Scientist: The starting design is an antibody Fv against ketohydroxyglutarate aldolase from Azospirillaceae, possibly just one domain of it.

The target is: MPKITVNVLIADDKMDKFDEVIRACRRAGLQVEQEMPLTGTVTGLIESDVFDSLREIEGVSAVEVSRHIRTPPPIDQIQ

The Fv is: VH: EVQLVESGGGLVQPGGSLRLSCAASGFTLSDYGIHWVRQAPGKGLEWVASIYLDIDRISYADSVKGRFTISADTSKNTAYLQMNSLRAEDTAVYYCARDTDPGTSNNYNLAIAYWGQGTLVTVSS VL: DIQMTQSPSSLSASVGDRVTITCRASQSVGSLLAWYQQKPGSAPSLLIYSASNLQSGVPSRFSGSRSGTDFTLTISSLQPEDFATYYCQQYYPKDPWTFGQGTKVEIK

The two are predicted to dock like this:
Amino acid sequence: MPKITVNVLIADDKMDKFDEVIRACRRAGLQVEQEMPLTGTVTGLIESDVFDSLREIEGVSAVEVSRHIRTPPPIDQIQ
Amino acid sequence: EVQLVESGGGLVQPGGSLRLSCAASGFTLSDYGIHWVRQAPGKGLEWVASIYLDIDRISYADSVKGRFTISADTSKNTAYLQMNSLRAEDTAVYYCARDTDPGTSNNYNLAIAYWGQGTLVTVSS
Amino acid sequence: DIQMTQSPSSLSASVGDRVTITCRASQSVGSLLAWYQQKPGSAPSLLIYSASNLQSGVPSRFSGSRSGTDFTLTISSLQPEDFATYYCQQYYPKDPWTFGQGTKVEIK
């Protein structure tokens, strides 16, 4: 299964444990790409069959599937 | 060299207690998940308990919940399994084991690569 | 709980044979599956992690594959030292972790 990009939101009352929550996400299969501790957000890659498990981690308030970054089609594909 | 050495097994009567130790060397205990897995004589493998100190998480199999307690002493780099209210069905070789990746890695290989040689617990009248 | 159904329970094969062992998960575990080898009197040893990745030091005759919830361990050319019992194990991040019941491989 290909990996998907997800955004993980850390609960406001767990911001003092941000690094601990991120480590738990890594142990659940999240390949972390970007951490935004001031906003309590982490982005990363995870298998599509596994990403729902992130919602069960203490300190995670939401998990959103990111749209793939859409690149403009190459000029030869606009036709 | 990564090593895990279990000790504390033996013969105990039903309802008794026993504490297993898992002395770790070659790595820092708090960086990895530590697991207890047991195998009844002639039977398959059964997960018992896990401790992840870096994320303050402990988990137990339903069959042992309330009777067994996993813990660790980081100053001795040693994990423990306190077993209370022992039953005949708890008779097994108990393995202490470590997973593969630290919690700071983007490699989510949590398969169990390092096993001790096991310690036998026999619960018999 | 996620059940791992392993087959066959035992098999006999000759040196040089291709051996295939399967595990089926009762629900998706992604690629979070390991294969272990256990010889009598010894602890298990890790062969394959993440369904298809060969653990360091394991001979290249061992391989793993996944199709949905079906997982396969293959020994391409069985050697005398491969006499052992083999277990699959899912490590999906939800309690409990579970093992297949094992496959005993006997050399003819």
């Amino acid at each position: 299964m290909p990996k998907i990009t997800v955004n993980v939101l850390i609960a406001d009352d767990k911001m003092d444990k941000f690094d601990e929550v991120i480590r738990a996400c890594r142990r659940a299969g999240l390949q972390v790409e970007q951490e935004m501790p001031l906003t309590g957000t982490v982005t990363g890659l995870i298998e599509s069959d596994v990403f729902d498990s992130l919602r069960e981690i203490e300190g995670v308030s939401a998990v959103e599937v990111s749209r793939h970054i859409r690149t403009p089609p190459p000029i030869d594909q606009i036709q | 060299e990564v090593q895990l050495v279990e000790s504390g097994g033996g013969l105990v009567q039903p309802g008794g207690s026993l504490r297993l130790s898992c002395a770790a060397s070659g790595f820092t205990l708090s960086d990895y998940g530590i697991h207890w897995v047991r195998q009844a004589p002639g039977k398959g493998l059964e997960w018992v308990a896990s401790i992840y100190l870096d994320i303050d998480r402990i988990s137990y199999a339903d069959s042992v919940k309330g009777r067994f307690t996993i813990s660790a002493d980081t100053s001795k780099n040693t994990a423990y399994l306190q077993m209370n209210s022992l039953r005949a069905e708890d008779t097994a070789v108990y393995y202490c084991a470590r997973d593969t990746d630290p919690g700071t890695s983007n490699n989510y290989n949590l398969a169990i690569a390092y096993w001790g040689q096991g310690t036998l617990v026999t619960v018999s009248s | 709980d996620i059940q791992m159904t392993q087959s066959p329970s035992s098999l006999s094969a000759s040196v040089g044979d291709r051996v295939t062992i399967t595990c089926r998960a009762s629900q998706s575990v992604g690629s979070l599956l390991a294969w272990y080898q256990q010889k009598p009197g010894s602890a298990p040893s890790l062969l394959i992690y993440s369904a298809s990745n060969l653990q360091s030091g394991v001979p290249s005759r061992f391989s793993g594959s996944r199709s949905g919830t079906d997982f396969t361990l293959t020994i391409s050319s069985l050697q005398p030292e491969d006499f052992a019992t083999y277990y699959c194990q899912q490590y999906y991040p939800k309690d409990p972790w579970t093992f297949g019941q094992g496959t005993k491989v006997e050399i003819k």

How does it sit?

Colleague: Nothing here has been assayed; every structure and effect on binding is a model's prediction. Numbering runs sequentially along each chain, not by an antibody scheme. The heavy chain surrounds Arg27 on a target helix, with Asp54 and Asp99 forming salt bridges and Tyr52, Ile55 and Leu110 lying against it. The light chain covers the target's Glu47, Asp49 and Val50.

Scientist: How would binding shift with heavy N106G + light L32F?

Colleague: It would likely weaken. In CDR-H3, heavy Asn106 hydrogen-bonds to the target's Arg26 and Val32 backbone, which glycine gives up. Light Phe32 keeps target Val50 and adds Gly29, apparently without compensating.

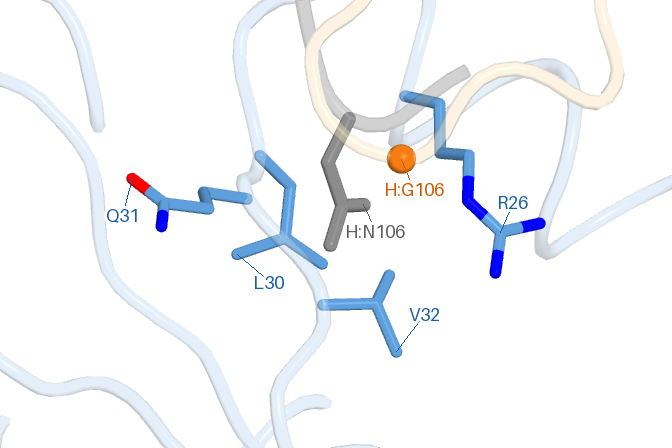
Heavy N106G near target Arg26 and Val32, with the old side chain gray, the new orange and the target blue. Only one of the repeated predictions is pictured each time, with dashes for its possible hydrogen bonds; only those that persist from model to model count as bonds in the text.

Scientist: Does the heavy Y52N + light Y92G mutant bind less well than the parent?

Colleague: Yes, far less well, by prediction. Heavy Tyr52 rests against target Arg27, and light Tyr92 against Val50 and Ser53. Removing both rings plausibly costs too much contact surface, and no reliable pose emerges.

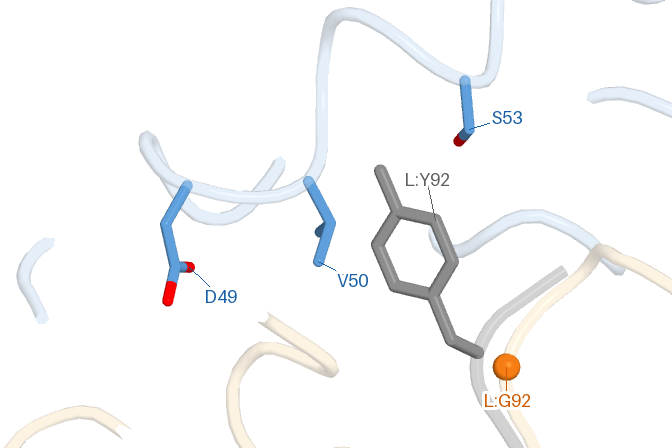
Light Y92G with target Asp49, Val50 and Ser53.

Scientist: Does heavy D99Y + light L32Y lose affinity?

Colleague: Yes, a large loss is predicted. Heavy position 99 loses the charge that pairs with target Arg27, while the light chain gains bulk beside Val50. The mutant's placement is uncertain, so either could be responsible.

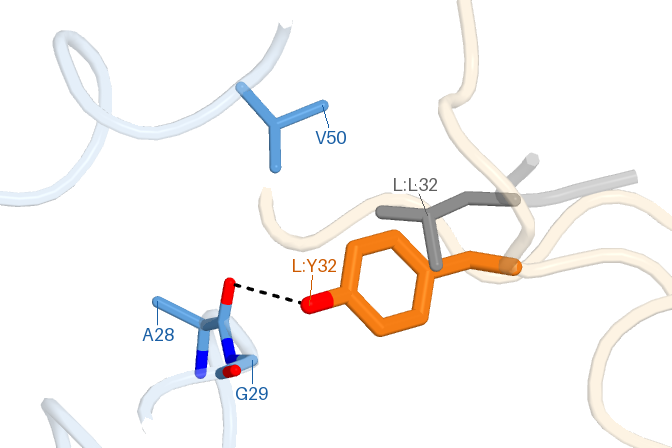
Light L32Y with target Ala28, Gly29 and Val50.

Scientist: What happens with heavy D56E + S105D?

Colleague: Predicted binding gets much weaker, with no dependable pose. Heavy Asp56 already sits near a like charge, target Glu20, and a longer acid might worsen the repulsion. Heavy Ser105 only grazes target Arg26.

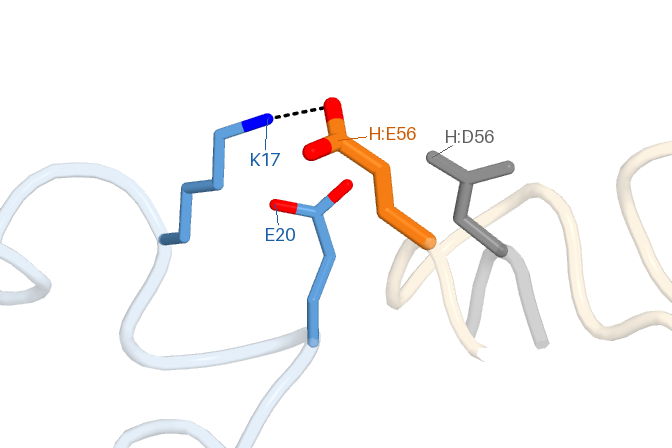
Heavy D56E with target Lys17 and Glu20.

Scientist: How would binding respond to heavy I55Y + S105K?

Colleague: It would probably weaken sharply. Heavy Ile55, in CDR-H2, fits against target Glu20, Arg23, Ala24 and Arg27. Tyrosine may be too large there, and the lysine brings positive charge near Arg26, but the model cannot place this mutant firmly.

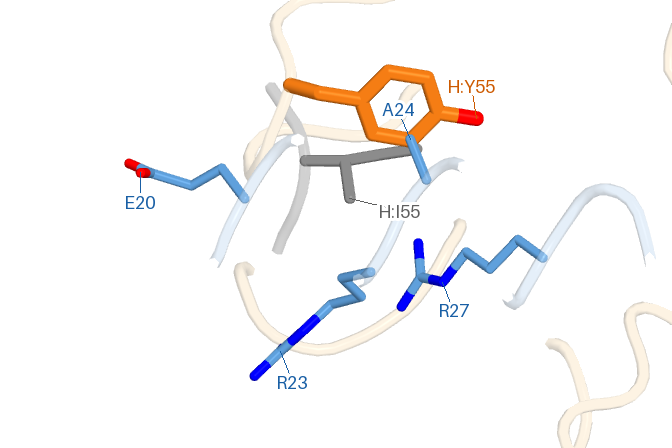
Heavy I55Y with target Glu20, Arg23, Ala24 and Arg27.

Scientist: Is heavy G33L + D99P a poorer binder than the parent?

Colleague: Yes, it is predicted to be much poorer, and its pose is unresolved. Proline removes heavy Asp99's salt bridge to target Arg27, and leucine may crowd the spot where heavy Gly33 skims that arginine.

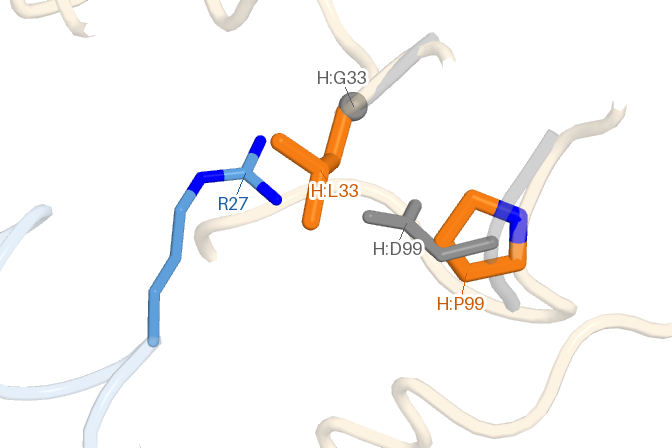
Heavy G33L + D99P laid onto the parent's pose, with target Arg27.

Scientist: Does heavy D54Y + light Y92F cost affinity?

Colleague: Yes, heavily, in the prediction. Heavy Tyr54 still touches target Arg23 but loses the hydrogen bond there and the salt bridge to Arg27. Heavy Asp31 and Asp99 also let go of Arg27, suggesting that these bonds depend on one another. Light Phe92 keeps target Val50 but loses Ser53.

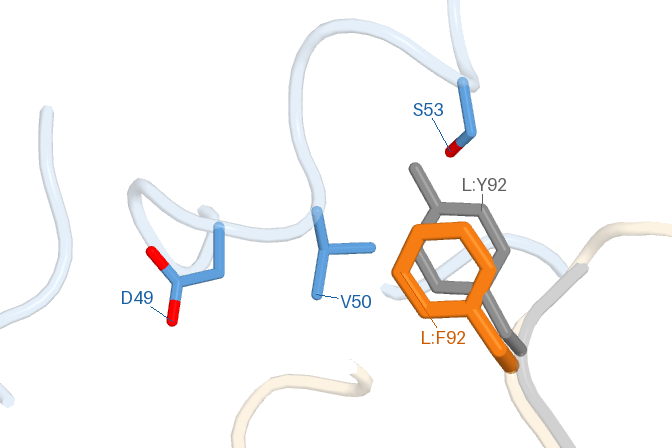
Light Y92F with target Asp49, Val50 and Ser53.

Scientist: What if we go with light G30H + Y92R?

Colleague: Binding is expected to get far weaker. Light Gly30 brushes target Glu47, Asp49 and Val50, and arginine may be a poor substitute for Tyr92's ring against that valine. Without a trustworthy pose, this remains inference.

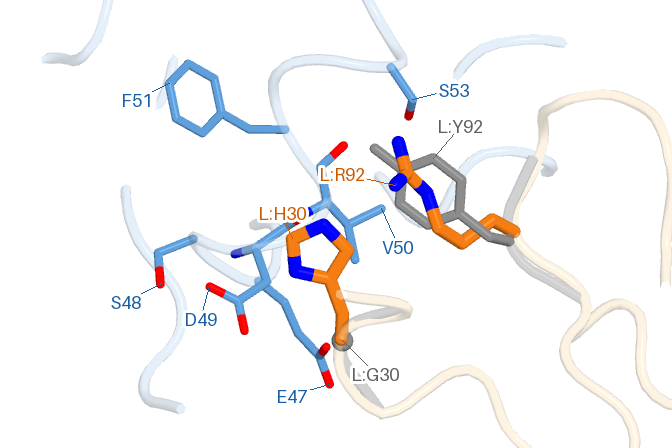
Light G30H + Y92R laid onto the parent's pose, with target Glu47, Asp49, Val50 and Ser53.

Scientist: How would binding shift with heavy Y108F + L110Q?

Colleague: It would probably strengthen, so this becomes the parent. Heavy Tyr108 touches target Lys3 and Gly29 and hydrogen-bonds to Glu47; phenylalanine, lacking the hydroxyl, lies against Arg27 instead. Heavy Gln110 meets Arg27 more lightly than leucine does. The ring's new position may help, but neither mutation is tested alone.

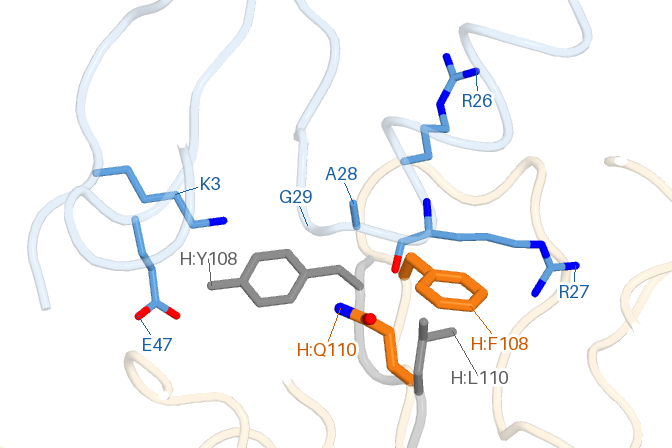
Heavy Y108F + L110Q with target Lys3, Arg27, Gly29 and Glu47.

Scientist: Does heavy D31K + I55Q bind less well than this parent?

Colleague: Yes, the model has it far weaker. Heavy Lys31 keeps the backbone hydrogen bond to target Arg27, but Gln55 retains only Ala24 from isoleucine's patch. Heavy Asp54 loses Arg23, and Asp99 its salt bridge. Isoleucine's nonpolar shape may brace this region, though the added positive charge could also hurt.

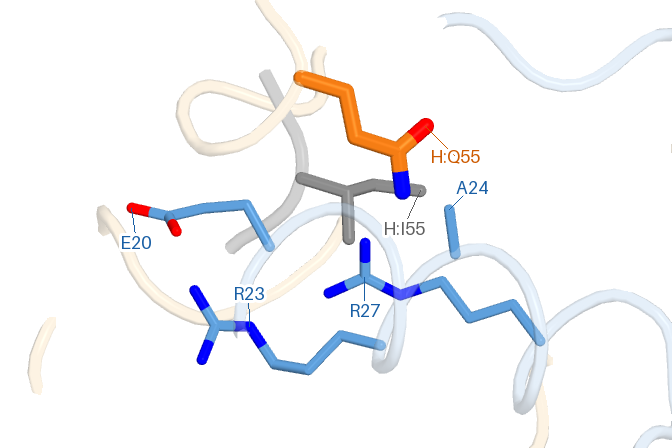
Heavy I55Q with target Glu20, Arg23, Ala24 and Arg27.

Scientist: Does light G30E + L32I lose affinity?

Colleague: Yes, predicted affinity falls. Light Glu30 gains hydrogen bonds to the target backbone from Phe51 to Ser53, and Ile32 keeps Val50. But the pose shifts, parting heavy Ile55 from target Arg27 and loosening heavy Asp54 against Arg23. The light chain's gains seem to come at the heavy chain's expense.

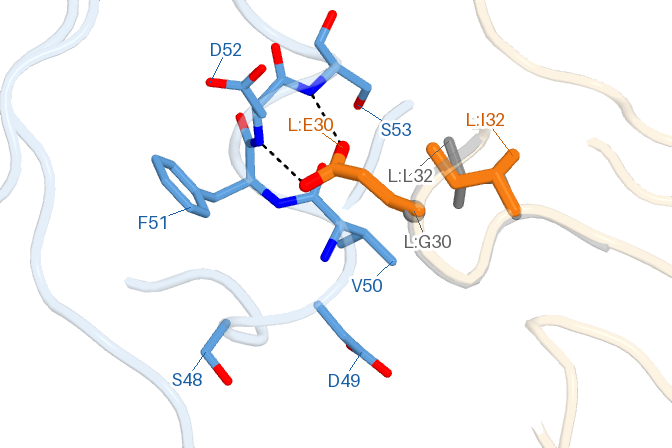
Light G30E + L32I, with the old binder laid onto the new pose beside target Asp49 through Ser53.

Scientist: What happens with heavy N106G + light V29F?

Colleague: Modelled binding gets much weaker, and no convincing pose is found. Glycine again removes heavy Asn106's bond to the target's Val32 backbone. Light Val29 hardly meets target Val50, so a ring there might act by distorting CDR-L1.

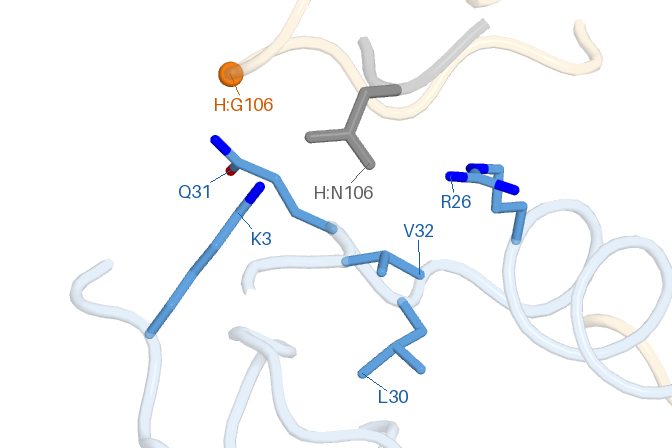
Heavy N106G laid onto the parent's pose, with target Arg26, Gln31 and Val32.

Scientist: How would binding change with heavy D99Y + T104E?

Colleague: It would likely weaken greatly. Heavy Tyr99 touches and hydrogen-bonds to target Arg27, but cannot pair charges with it, and heavy Asp31 loses its bond there. Heavy Glu104 finds no lasting partner, where threonine skims target Arg23 and Arg26.

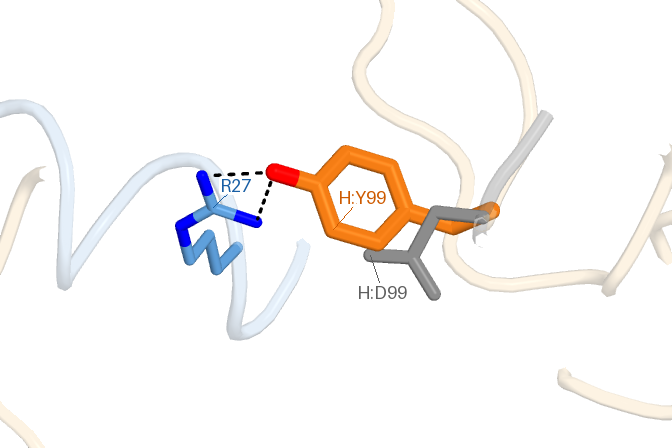
Heavy D99Y with target Arg27.

Scientist: Does heavy D54M + D99E bind less well than the parent?

Colleague: Yes, far less well in the model, with no settled pose. Both aspartates pair with target Arg27. Methionine removes one charge, and glutamate lengthens the other's reach, so keeping an acid at heavy 99 is not enough in this combination.

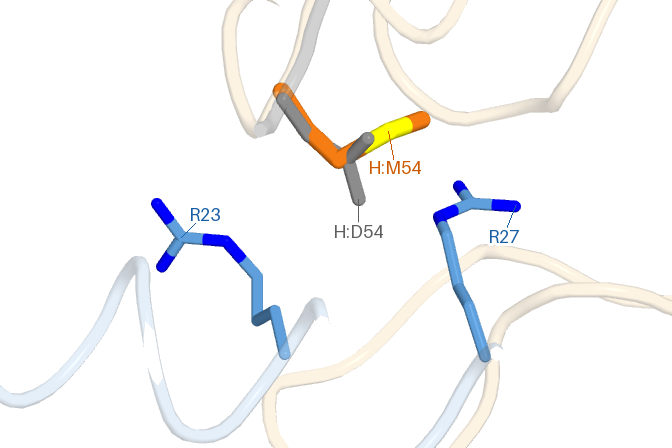
Heavy D54M laid onto the parent's pose, with target Arg23 and Arg27.

Scientist: Does heavy N106R + light Y92H give up affinity?

Colleague: Yes, a steep drop is predicted. Arginine replaces the compact heavy-chain amide that bonds to target Val32, and histidine puts a smaller, more polar ring by Val50. The pose is too uncertain to apportion blame.

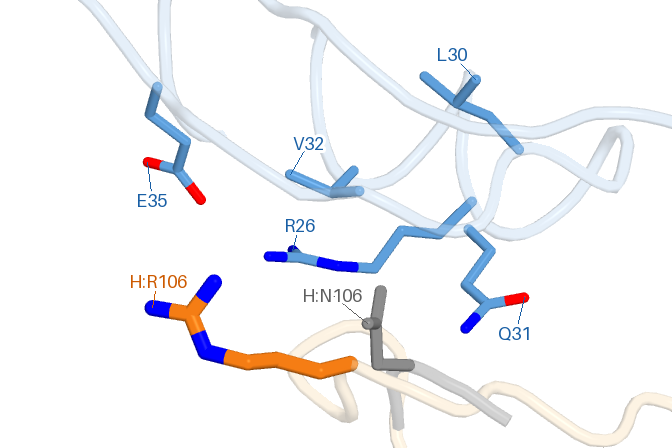
Heavy N106R with target Arg26, Gln31, Val32 and Glu35.

Scientist: What happens if we go with heavy Y52L + light P93F?

Colleague: Predicted binding improves, making this the parent. Heavy Leu52 still lies against target Arg27, so a ring is dispensable there. In CDR-L3, Pro93 touches target Ala28 and Val50, whereas Phe93 reaches Arg27, Ala28 and Ile57. That nonpolar contact may outweigh losing heavy Asp31's hydrogen bond and light Leu32's touch on Val50, though the mutations share the credit.

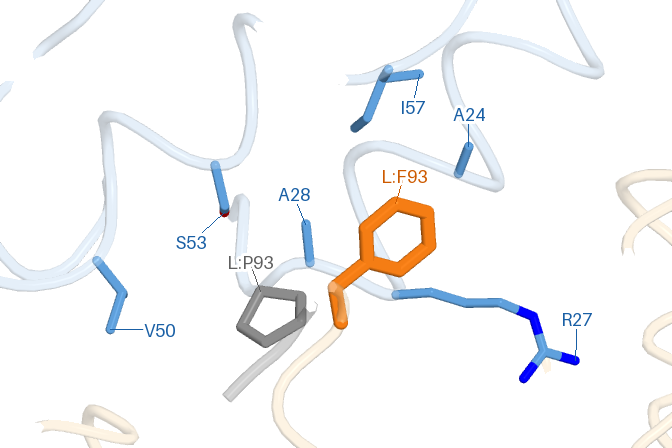
Light P93F with target Arg27, Ala28, Val50 and Ile57.

Scientist: How would binding shift with heavy F108A + light D95P?

Colleague: It would probably strengthen, and both mutations are kept. Heavy Ala108 gives up the ring's contact with target Arg27 and just grazes Arg26, while light position 95 has no stable target contact before or after. Light Phe93 loses Arg27 too, and heavy Gln110 a hydrogen bond to its backbone. The contacts don't explain the gain; proline might stiffen CDR-L3.

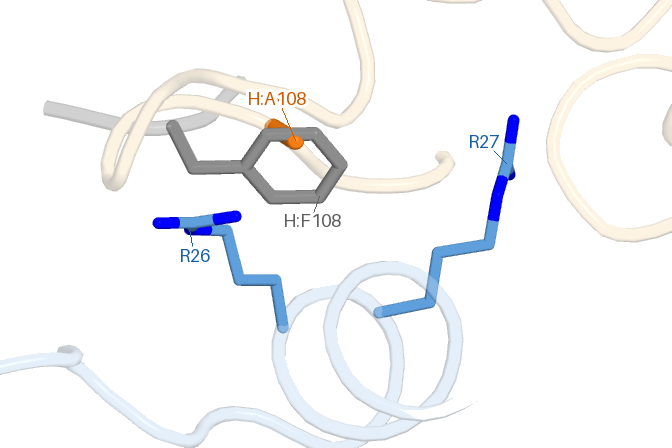
Heavy F108A with target Arg26 and Arg27.

Scientist: Which design is best overall?

Colleague: That one, carrying heavy Y52L + Y108A + L110Q and light P93F + D95P. It is predicted to bind far better than the start, with a confidently modelled interface.

Its sequence is: VH: EVQLVESGGGLVQPGGSLRLSCAASGFTLSDYGIHWVRQAPGKGLEWVASILLDIDRISYADSVKGRFTISADTSKNTAYLQMNSLRAEDTAVYYCARDTDPGTSNNANQAIAYWGQGTLVTVSS VL: DIQMTQSPSSLSASVGDRVTITCRASQSVGSLLAWYQQKPGSAPSLLIYSASNLQSGVPSRFSGSRSGTDFTLTISSLQPEDFATYYCQQYYFKPPWTFGQGTKVEIK

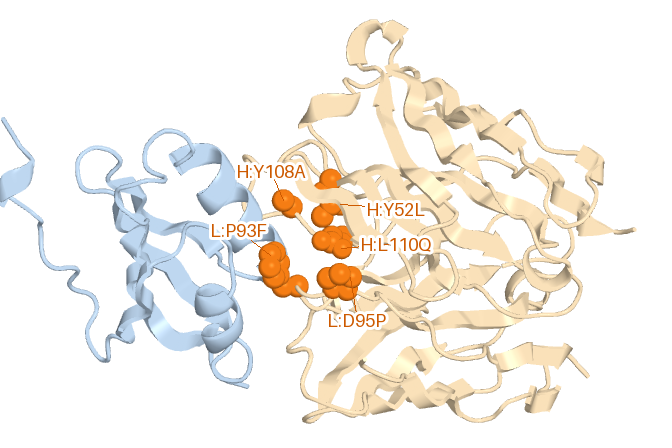
The final complex, with the target pale blue, the binder pale orange and side chains that differ from the start as orange spheres.

Scientist: So what does this target want from a binder?

Colleague: The predictions favor surrounding its Arg27 with short acids at heavy 54 and 99, nonpolar Leu52 and Ile55, and Gln110 alongside. On the light chain, they favor Tyr92 against the target's Val50 and Ser53, and Phe93 against Ala28 and Ile57. The target's acids take polar or basic light-chain partners: Ser28 for Asp49, Ser31 for Glu47, framework Arg66 for both, and Lys94 for Glu56. Heavy 108 can be small.

Avoid replacing heavy Asp54, Ile55 or Asp99, or light Tyr92, and be wary of new contacts that shift the pose. Mutants at heavy Asn106 also fare worse, although it is not among the final contacts. Since every mutation comes paired with another, these preferences are inferred from combinations.